The target, a DUF2247 family protein from *Rothia*, offers a minibinder a mixed surface. Loop residues Tyr129, Val137, Tyr139, Met140, Pro141 and Pro142 form a greasy, aromatic-rich stretch. Around it lie acidic Asp115, Glu119, Glu121 and Asp126, the histidines His124 and His152, and exposed backbone that can hydrogen-bond. A binder must bury nonpolar surface here without leaving polar groups unsatisfied. The 63-residue starting design worked with two helices: Tyr16 of helix 1 sat among Glu121, His124, Tyr129 and Tyr139, while Trp36 and Tyr39 of helix 2 reached the Tyr139–Pro142 loop. Structures and binding effects alike were computed from models; no experiment has tested them.

Target sequence: MLLGTYYIGYEGIRKSALTWQGLRWGLAQGYISRADILRYASDRLKEDSSDLEYELYQCKPDHTYRVDGILAELARHEGPPELTNPDPGSTDPRHALWLYLLLKHVYEHRKNFDDPLGEVEILHADFGYPEDVTPFVRYMPPTDYDPSTYTHQENIDRLYALWEAYLREAKTRFEG

Starting binder, the first incumbent: MEDEDEEYLRRIIRRYAEYMYEEAKETGDEEALERWLDYVEYIIGDPKARKIIKEVIRELKER

Structure prediction before any mutation:
């Protein structure tokens, strides 16, 4: 597991509309590989794609310097602001999309994690404590109900239900 | 094993204790940290988490 806990690969990104800056940032974080990006780009190649996109299509994953150079130029053409790590309170939709993809991955593979709600907490904090994820973060008290009136298991079940609701809503935003 | 579990909890807890401490400072609500502590003791149910939160809050108040 050299790509870290959150390697999601081509299957994790194939239905989403990542920007070139988003793809490049995800590569830097270890969420996806160069092979994943090449496959993603190949699926989206069109007759009117740019010369750089056709150059990328011709690359192999082990052409690391050439792939990186083309990705940098494609990202540069998207213009500022460049995608960097999230600050607290970030509202950048590129961060929101990546967070969705990572939370979806953890949810779908939750049997492979010792503490899936703990992964939610790490991702929530790393992505700047976004409010739409807050309702299913164990360490964040709800404001609309009193958890002390429910059993521990009932409270945990509610967190998973809220996580599932988030994924359903975010899917309509990000996977069209 | 237990040392690894405690370090895992401490990493997550520190992020949220810092977040909640800064929110309490900004709002001037000293009771907010106590309510948060009671909540975490209930929802997490792990006495190590309670201990770590109190240690982190003490450290934050001292800086």
């Amino acid at each position: 597991m050299l790509l870290g806990t959150y390697y999601i690969g081509y299957e994790g990104i194939r239905k989403s509309a990542l920007t070139w800056q988003g793809l490049r940032w995800g590569l830097a974080q270890g969420y996806i590989s160069r092979a994943d990006i090449l496959r993603y780009a190949s699926d989206r190649l069109k007759e009117d794609s740019s010369d750089l996109e056709y150059e990328l299509y011709q690359c192999k994953p082990d052409h690391t310097y050439r792939v990186d150079g083309i990705l940098a130029e494609l990202a540069r053409h998207e213009g500022p602001p460049e995608l960097t790590n999230p600050d607290p309170g970030s509202t950048d939709p590129r961060h929101a999309l990546w967070l969705y993809l990572l939370l979806k991955h953890v949810y779908e593979h939750r049997k492979n994690f010792d503490d899936p709600l703990g992964e939610v907490e790490i991702l929530h904090a790393d992505f700047g404590y976004p409010e739409d994820v807050t309702p299913f973060v164990r360490y964040m008290p709800p404001t609309d109900y009193d958890p002390s009136t429910y059993t521990h298991q009932e409270n945990i079940d509610r967190l998973y239900a809220l996580w599932e609701a988030y994924l359903r809503e975010a899917k309509t935003r990000f996977e069209g | 094993m237990e040392d690894e579990d405690e370090e895992y909890l401490r990493r997550i807890i520190r992020r949220y204790a810092e977040y909640m401490y800064e929110e309490a400072k900004e709002t001037g609500d000293e009771e907010a940290l106590e309510r948060w502590l009671d909540y975490v003791e209930y929802i997490i149910g792990d006495p190590k988490a309670r201990k770590i939160i109190k240690e982190v809050i003490r450290e934050l108040k001292e800086r």

## Variant 1: Ile13Arg

Ile13Arg / the target: unfavorable, by prediction. The incumbent stayed. Binder Ile13, on helix 1, had packed against target Tyr139; Arg13 kept only a marginal contact there. The likely reason is that a charged, flexible chain is a poor substitute for a compact nonpolar one against an aromatic ring. Elsewhere, binder Tyr39 lost its hydrogen bond to the backbone of Met140.

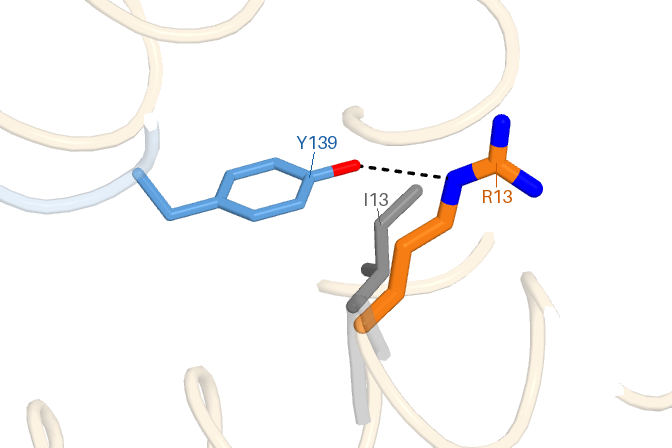
Close-up of Ile13Arg beside target Tyr139, with the old side chain in gray, the new one in orange and the target in blue. In every panel, a dashed line is a polar contact in that particular model; the discussion ignores those that don't recur across predictions.

## Variant 2: Tyr42Phe/Ile43Tyr

Carrying Tyr42Phe/Ile43Tyr, the binder was predicted to form a weaker interaction with the target than the incumbent, which was kept. Both residues sit on helix 2. Tyr42 had packed on Pro147 and Ser148 and hydrogen-bonded to the backbone of Tyr150; Phe42 lost that bond and touched the surface only lightly. Tyr43 still packed on Asn155, but the backbone hydrogen bond from position 43 to His152 was gone. Lost polar contacts may have contributed, though the pair cannot be separated.

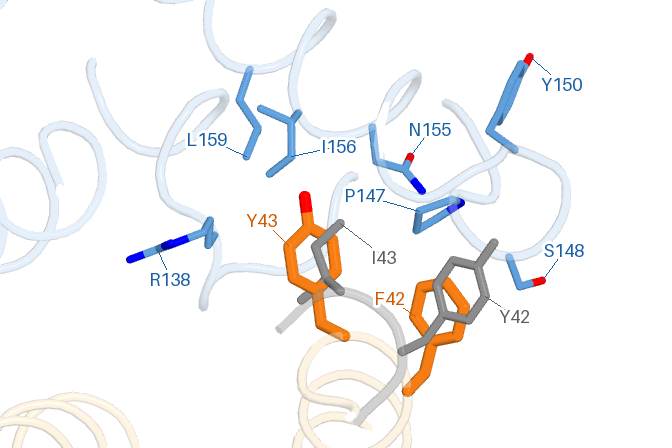
Close-up of Tyr42Phe/Ile43Tyr near target residues Pro147, Ser148, Tyr150 and Asn155.

## Variant 3: Tyr16Arg

Predicted affinity for the Tyr16Arg variant went down by a large margin, so the incumbent remained. On helix 1, Tyr16 had packed across Glu121, His124, Ala125, Tyr129, Val137, Tyr139 and Met140, with hydrogen bonds to His124 and the backbone of Glu121. Arg16 gained a salt bridge with Glu121 and still bonded to His124, but packed only on Tyr129 and Met140. The new charge pair probably could not repay the lost aromatic packing.

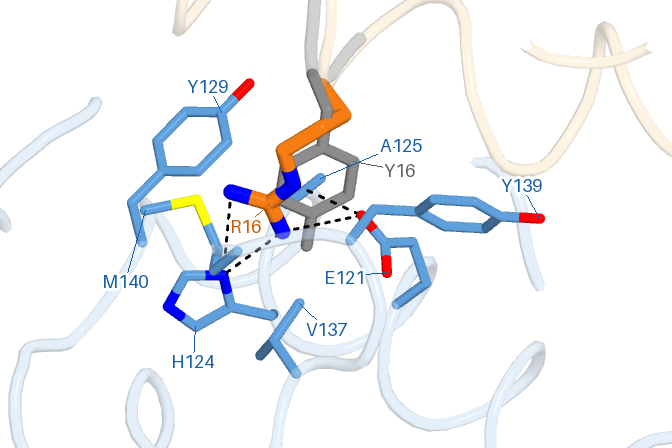
Close-up of Tyr16Arg among target residues Glu121, His124, Ala125, Tyr129, Val137, Tyr139 and Met140.

## Variant 4: Ile44Leu/Gly45Gln

Adding Ile44Leu/Gly45Gln to the binder should make binding tighter, according to the prediction, and this variant became the incumbent. Leu44, on helix 2, packed on Arg138 and Tyr139 just as Ile44 had. In the loop that follows, Gly45 had made no steady contact, whereas Gln45 packed on His152. That added side-chain contact may have helped, but the two substitutions were not tested apart. Arg15 and Tyr42 also gained hydrogen bonds to the target's backbone, at Ala125 and Pro147, while Ile43 lost its own to His152.

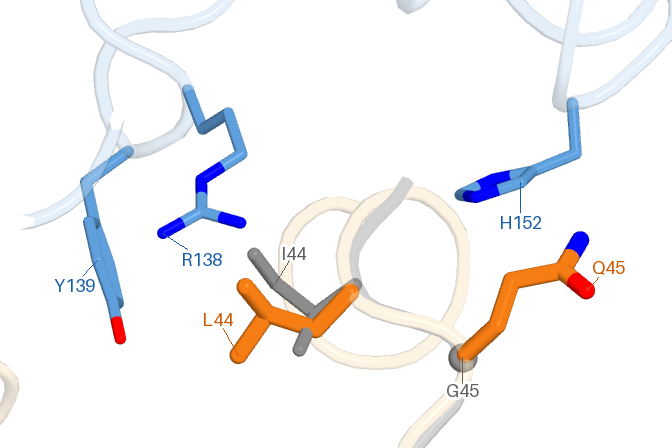
Close-up of Ile44Leu/Gly45Gln near target residues Arg138, Tyr139 and His152.

## Variant 5: Ile12Phe

The modelled entry for Ile12Phe lists its effect on binding as strongly unfavorable; the incumbent held. Ile12, on helix 1, had packed on Gly118, Ile122 and Tyr139. Phe12 retained Ile122 and Tyr139 but lost Gly118, and nearby Tyr8 lost its hydrogen bond to Asp115. The larger ring was perhaps too bulky for this spot.

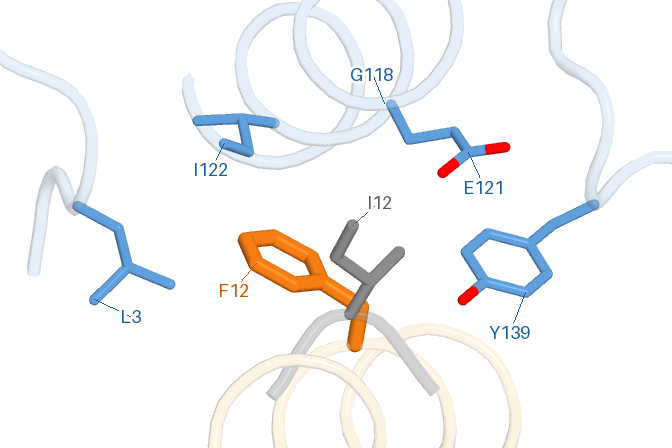
Close-up of Ile12Phe near target residues Gly118, Ile122 and Tyr139.

## Variant 6: Tyr39Trp/Ile43Gln

Against the target, Tyr39Trp/Ile43Gln makes for a much worse binder, by prediction, and was set aside. On helix 2, Trp39 kept the hydrogen bond to the backbone of Arg138 and packing on Met140, Pro141 and Pro142, but no longer packed on Arg138 or Tyr139. Gln43 exchanged Asn155 for Arg138. Trp36 also lost its packing on Pro141. Swapping a nonpolar chain for a polar one at 43 may have hurt, but the larger ring at 39 is equally open to blame.

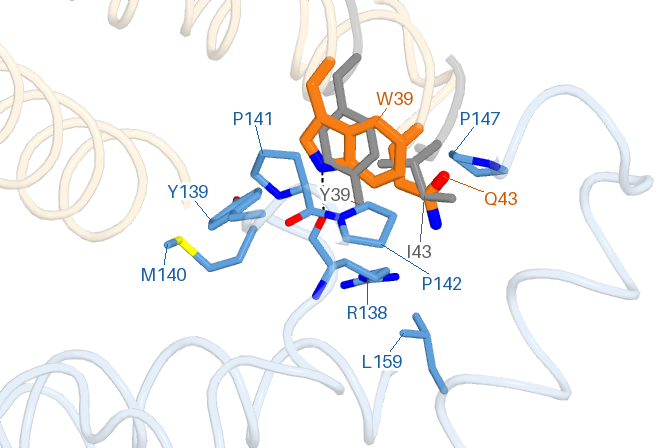
Close-up of Tyr39Trp/Ile43Gln near target residues Arg138, Tyr139, Met140, Pro141, Pro142 and Pro147.

## Variant 7: Tyr42Ile

Tyr42Ile / the target: about no effect, by prediction. The incumbent was not replaced. Tyr42, on helix 2, had hydrogen-bonded to the backbone of Pro147 and Tyr150 and packed on Pro147 and Ser148. Ile42 kept only the packing on Ser148. Losing those bonds would be expected to cost something; new contacts elsewhere, including Met20 on Pro141, may have offset it.

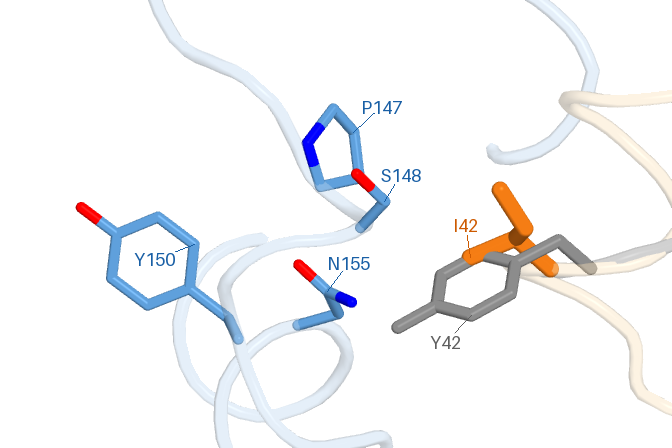
Close-up of Tyr42Ile near target residues Pro147, Ser148, Tyr150 and Asn155.

## Variant 8: Arg15Gln

Carrying Arg15Gln, the binder was modelled as forming a weaker interaction than the incumbent, which stayed. Arg15, on helix 1, had formed a salt bridge with Asp126, hydrogen-bonded to the backbone of Ala125 and packed on Ala125. Gln15 did none of these; only the bond from the binder's own backbone to Tyr129 survived. Glutamine has no charge to pair with Asp126, a plausible reason for the loss.

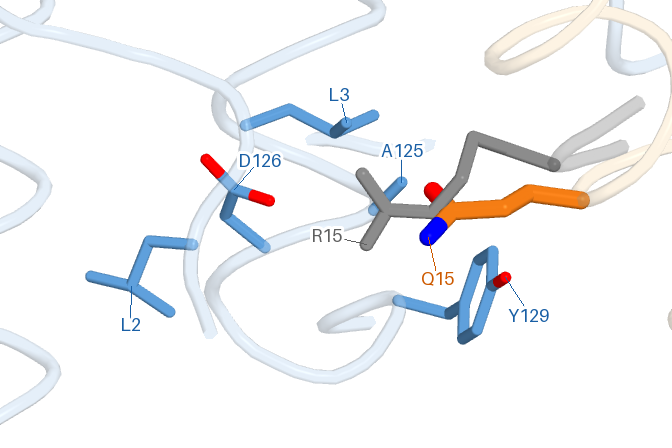
Close-up of Arg15Gln near target residues Ala125, Asp126 and Tyr129.

## Variant 9: Ile12Val

Predicted affinity for the Ile12Val variant went down, and the incumbent was retained. Where Ile12 had packed on Gly118, Ile122 and Tyr139, Val12 reached only Tyr139. The shorter side chain probably left part of the surface uncovered. Tyr8 again lost its hydrogen bond to Asp115.

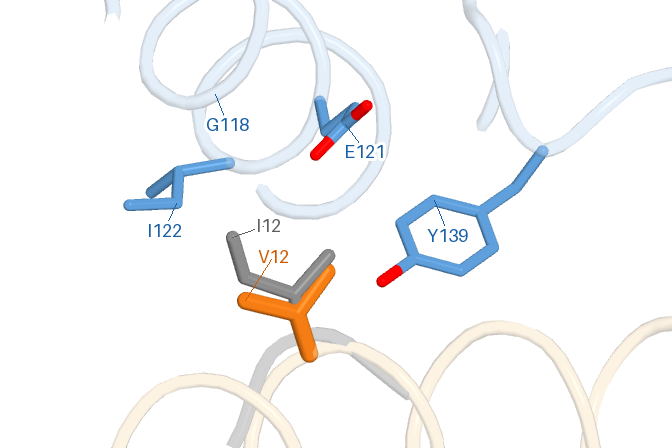
Close-up of Ile12Val near target residues Gly118, Glu121, Ile122 and Tyr139.

## Variant 10: Ile43Trp/Gln45Tyr

Adding Ile43Trp/Gln45Tyr to the binder should make binding much weaker, in the model's estimate, so neither substitution was carried forward. Trp43 packed on Arg138, Asn155 and Leu159, a broader footprint than Ile43 had on Asn155. Tyr45 replaced packing on His152 with a hydrogen bond to it. The local contacts do not explain so large a drop. Tyr42, however, lost its contacts with Pro147, so the added bulk may have disturbed its neighbor.

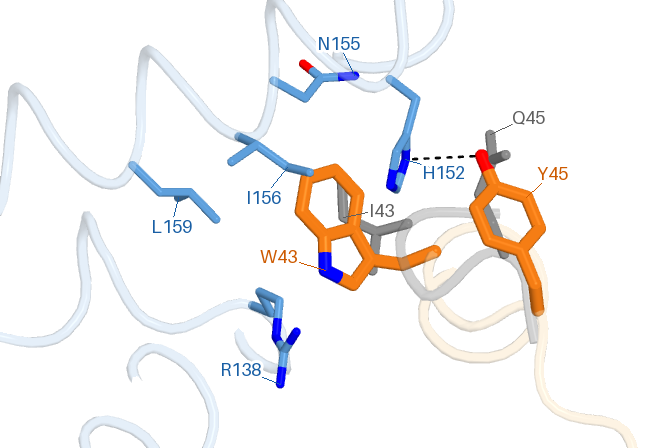
Close-up of Ile43Trp/Gln45Tyr near target residues Arg138, His152, Asn155 and Leu159.

## Variant 11: Tyr39His

The modelled entry for Tyr39His lists its effect on binding as favorable, and this variant became the new incumbent. His39 kept the hydrogen bond to the backbone of Arg138 and the packing on Pro141, but gave up packing on Arg138, Tyr139, Met140 and Pro142. Tyr42 also lost its bond to the backbone of Pro147. The contacts do not explain the gain; at most, they suggest that the retained polar contact matters more here than a large ring.

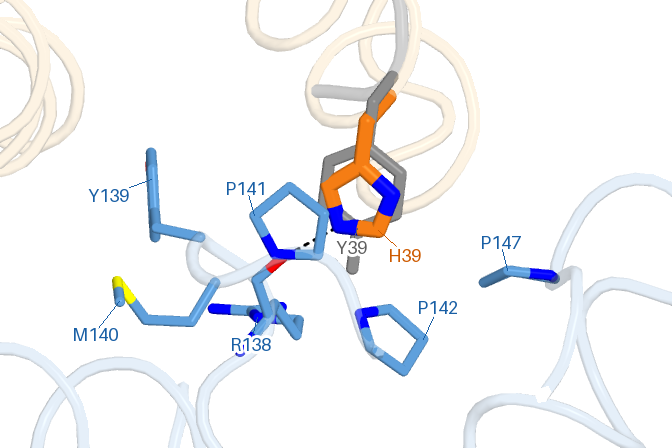
Close-up of Tyr39His near target residues Arg138, Tyr139, Met140, Pro141 and Pro142.

## Variant 12: Val40Ile/Ile43Met

Against the target, Val40Ile/Ile43Met makes for a much worse binder, by prediction; the incumbent stood. Both positions lie on helix 2 and kept their partners: Ile40 packed on Tyr139, and Met43 on Arg138 and Asn155. Farther off, Tyr16 lost packing on His124 and Tyr19 lost Met140. A slight shift of the helices could account for this, but the contacts alone do not settle the cause or divide it between the substitutions.

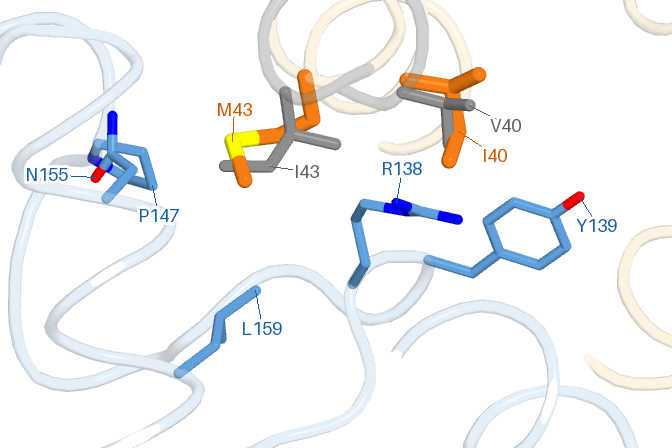
Close-up of Val40Ile/Ile43Met near target residues Arg138, Tyr139 and Asn155.

## Variant 13: Tyr8Arg/Ile12Val

Tyr8Arg/Ile12Val / the target: unfavorable, by prediction. The incumbent was kept. Near the start of helix 1, Tyr8 had packed on and hydrogen-bonded to Asp115; Arg8 instead formed a salt bridge with Glu119. Val12 packed on Glu121 and Ile122, without Gly118 or Tyr139. Ile12Val had already scored as harmful alone, so its smaller side chain may account for the loss, leaving the effect of Tyr8Arg unresolved.

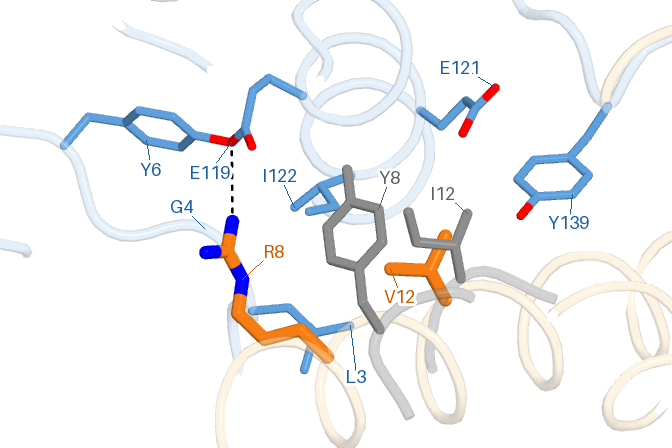
Close-up of Tyr8Arg/Ile12Val near target residues Glu119, Glu121, Ile122 and Tyr139.

## Variant 14: Ile12Val

Carrying Ile12Val, now in the His39 background, the binder was predicted to interact more weakly than the incumbent, which remained. As before, Val12 packed on Tyr139 but missed Gly118 and Ile122. This time Tyr8 showed no change, which suggests that the shorter side chain is itself enough to cause a loss.

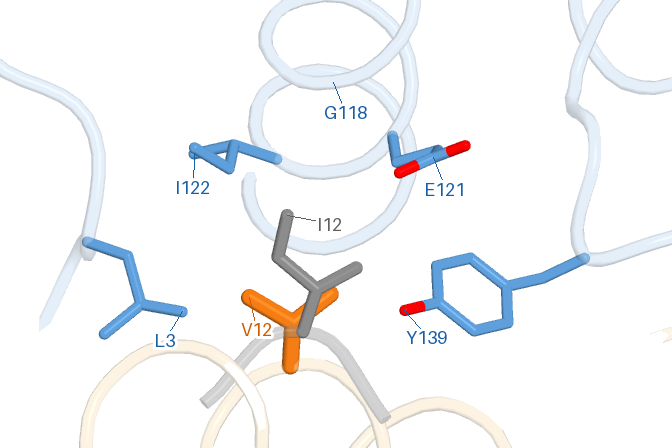
Close-up of Ile12Val in the later background, near target residues Gly118, Glu121, Ile122 and Tyr139.

## Variant 15: Met20Phe/Glu23Ile

Predicted affinity for the Met20Phe/Glu23Ile variant stayed about the same, so the incumbent was unchanged. Met20, on helix 1, had packed on Met140; Phe20 did so too and added Pro141. Position 23 made no steady contact with either side chain. One nonpolar group replacing another at position 20 probably preserved much the same chemistry.

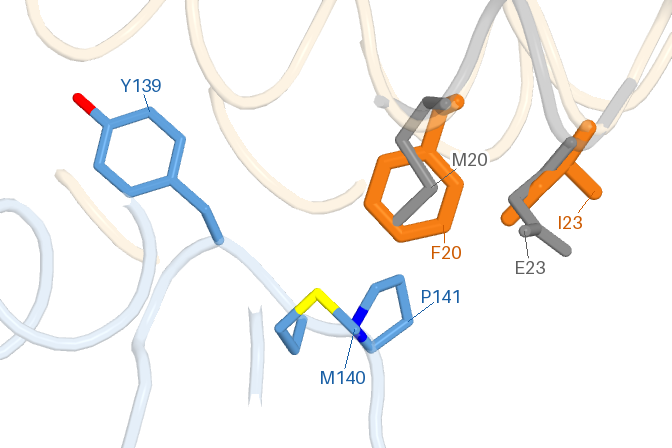
Close-up of Met20Phe/Glu23Ile near target residues Tyr139, Met140 and Pro141.

## Variant 16: Met20Phe

Adding Met20Phe alone to the binder should make binding about no different, by prediction, and the incumbent stayed. Phe20 again packed on Met140 and Pro141. The extra proline contact evidently brought no clear predicted benefit, perhaps because methionine already served this greasy patch well.

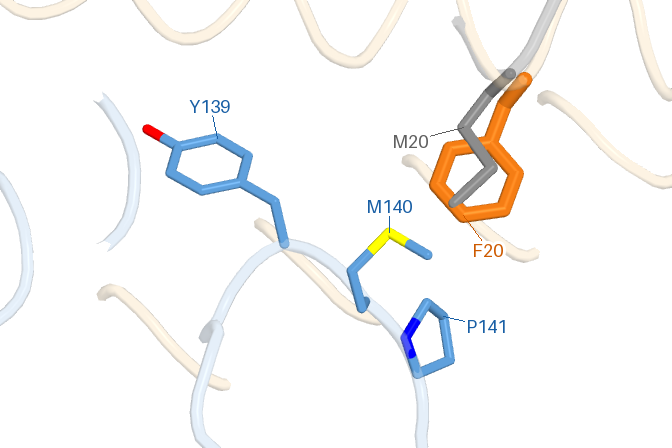
Close-up of Met20Phe near target residues Tyr139, Met140 and Pro141.

## Variant 17: Tyr16Ile/Tyr19Phe

The modelled entry for Tyr16Ile/Tyr19Phe lists its effect on binding as strongly unfavorable, and the incumbent survived. Tyr16 had held its wide set of contacts from Glu121 to Met140, and Tyr19 had packed on Tyr129 and Met140. Neither replacement could be placed reliably in the model. Isoleucine lacks tyrosine's ring and hydroxyl, a likely handicap at 16, but the share due to Tyr19Phe is unknown.

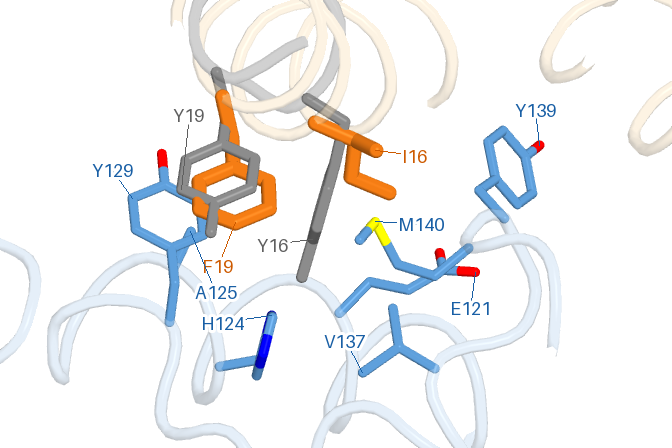
Close-up of Tyr16Ile/Tyr19Phe near target residues Glu121, His124, Ala125, Tyr129, Val137, Tyr139 and Met140.

## Variant 18: Tyr8Arg/Tyr16Gln

Against the target, Tyr8Arg/Tyr16Gln makes for a much worse binder, by prediction, and was not adopted. Arg8 again paired with Glu119 in place of Tyr8's contact with Asp115. Gln16 packed only on Tyr139, losing the hydrogen bonds to His124 and the backbone of Glu121. Loss of the aromatic ring at 16 probably weighed heavily, though the pair was not separated.

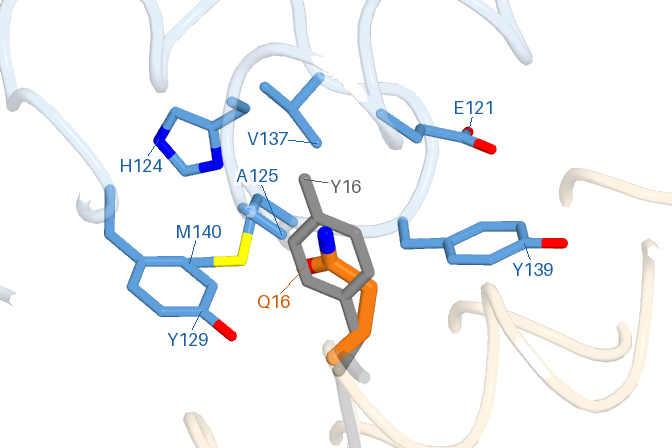
Close-up of Tyr16Gln near target residues Glu121, His124, Ala125, Tyr129, Val137, Tyr139 and Met140.

The overall best was therefore the Tyr39His variant, which also carried Ile44Leu and Gly45Gln and was predicted to bind better than the starting design.

Final binder: MEDEDEEYLRRIIRRYAEYMYEEAKETGDEEALERWLDHVEYILQDPKARKIIKEVIRELKER

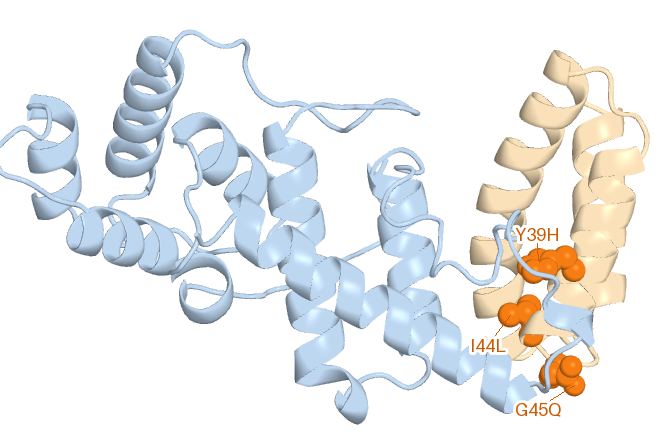
The whole final complex, with the target pale blue, the binder pale orange and the side chains that differ from the start shown as orange spheres.

## What this target wants from a binder

The predictions favor a helix 1 built around Tyr16, whose ring and hydroxyl together serve the pocket between Glu121 and Met140. Arginine there was much worse alone, and isoleucine and glutamine were much worse in pairs. Position 12 wants isoleucine: valine and phenylalanine both lost ground. Position 13 should stay nonpolar against Tyr139, and position 15 should keep the arginine that pairs with Asp126. Position 20 accepts methionine or phenylalanine equally.

On helix 2, histidine is favored at 39, for reasons the contacts leave open. Position 42 tolerates isoleucine in place of tyrosine. Every variant that changed Ile43 did worse, but always alongside another substitution, so keeping it is a cautious choice. Leu44 with Gln45 is favored as a pair. The value of Tyr8Arg remains undecided. Above all, the predictions advise against trading well-packed nonpolar or aromatic side chains on helix 1 for new charge, even when a salt bridge forms in return.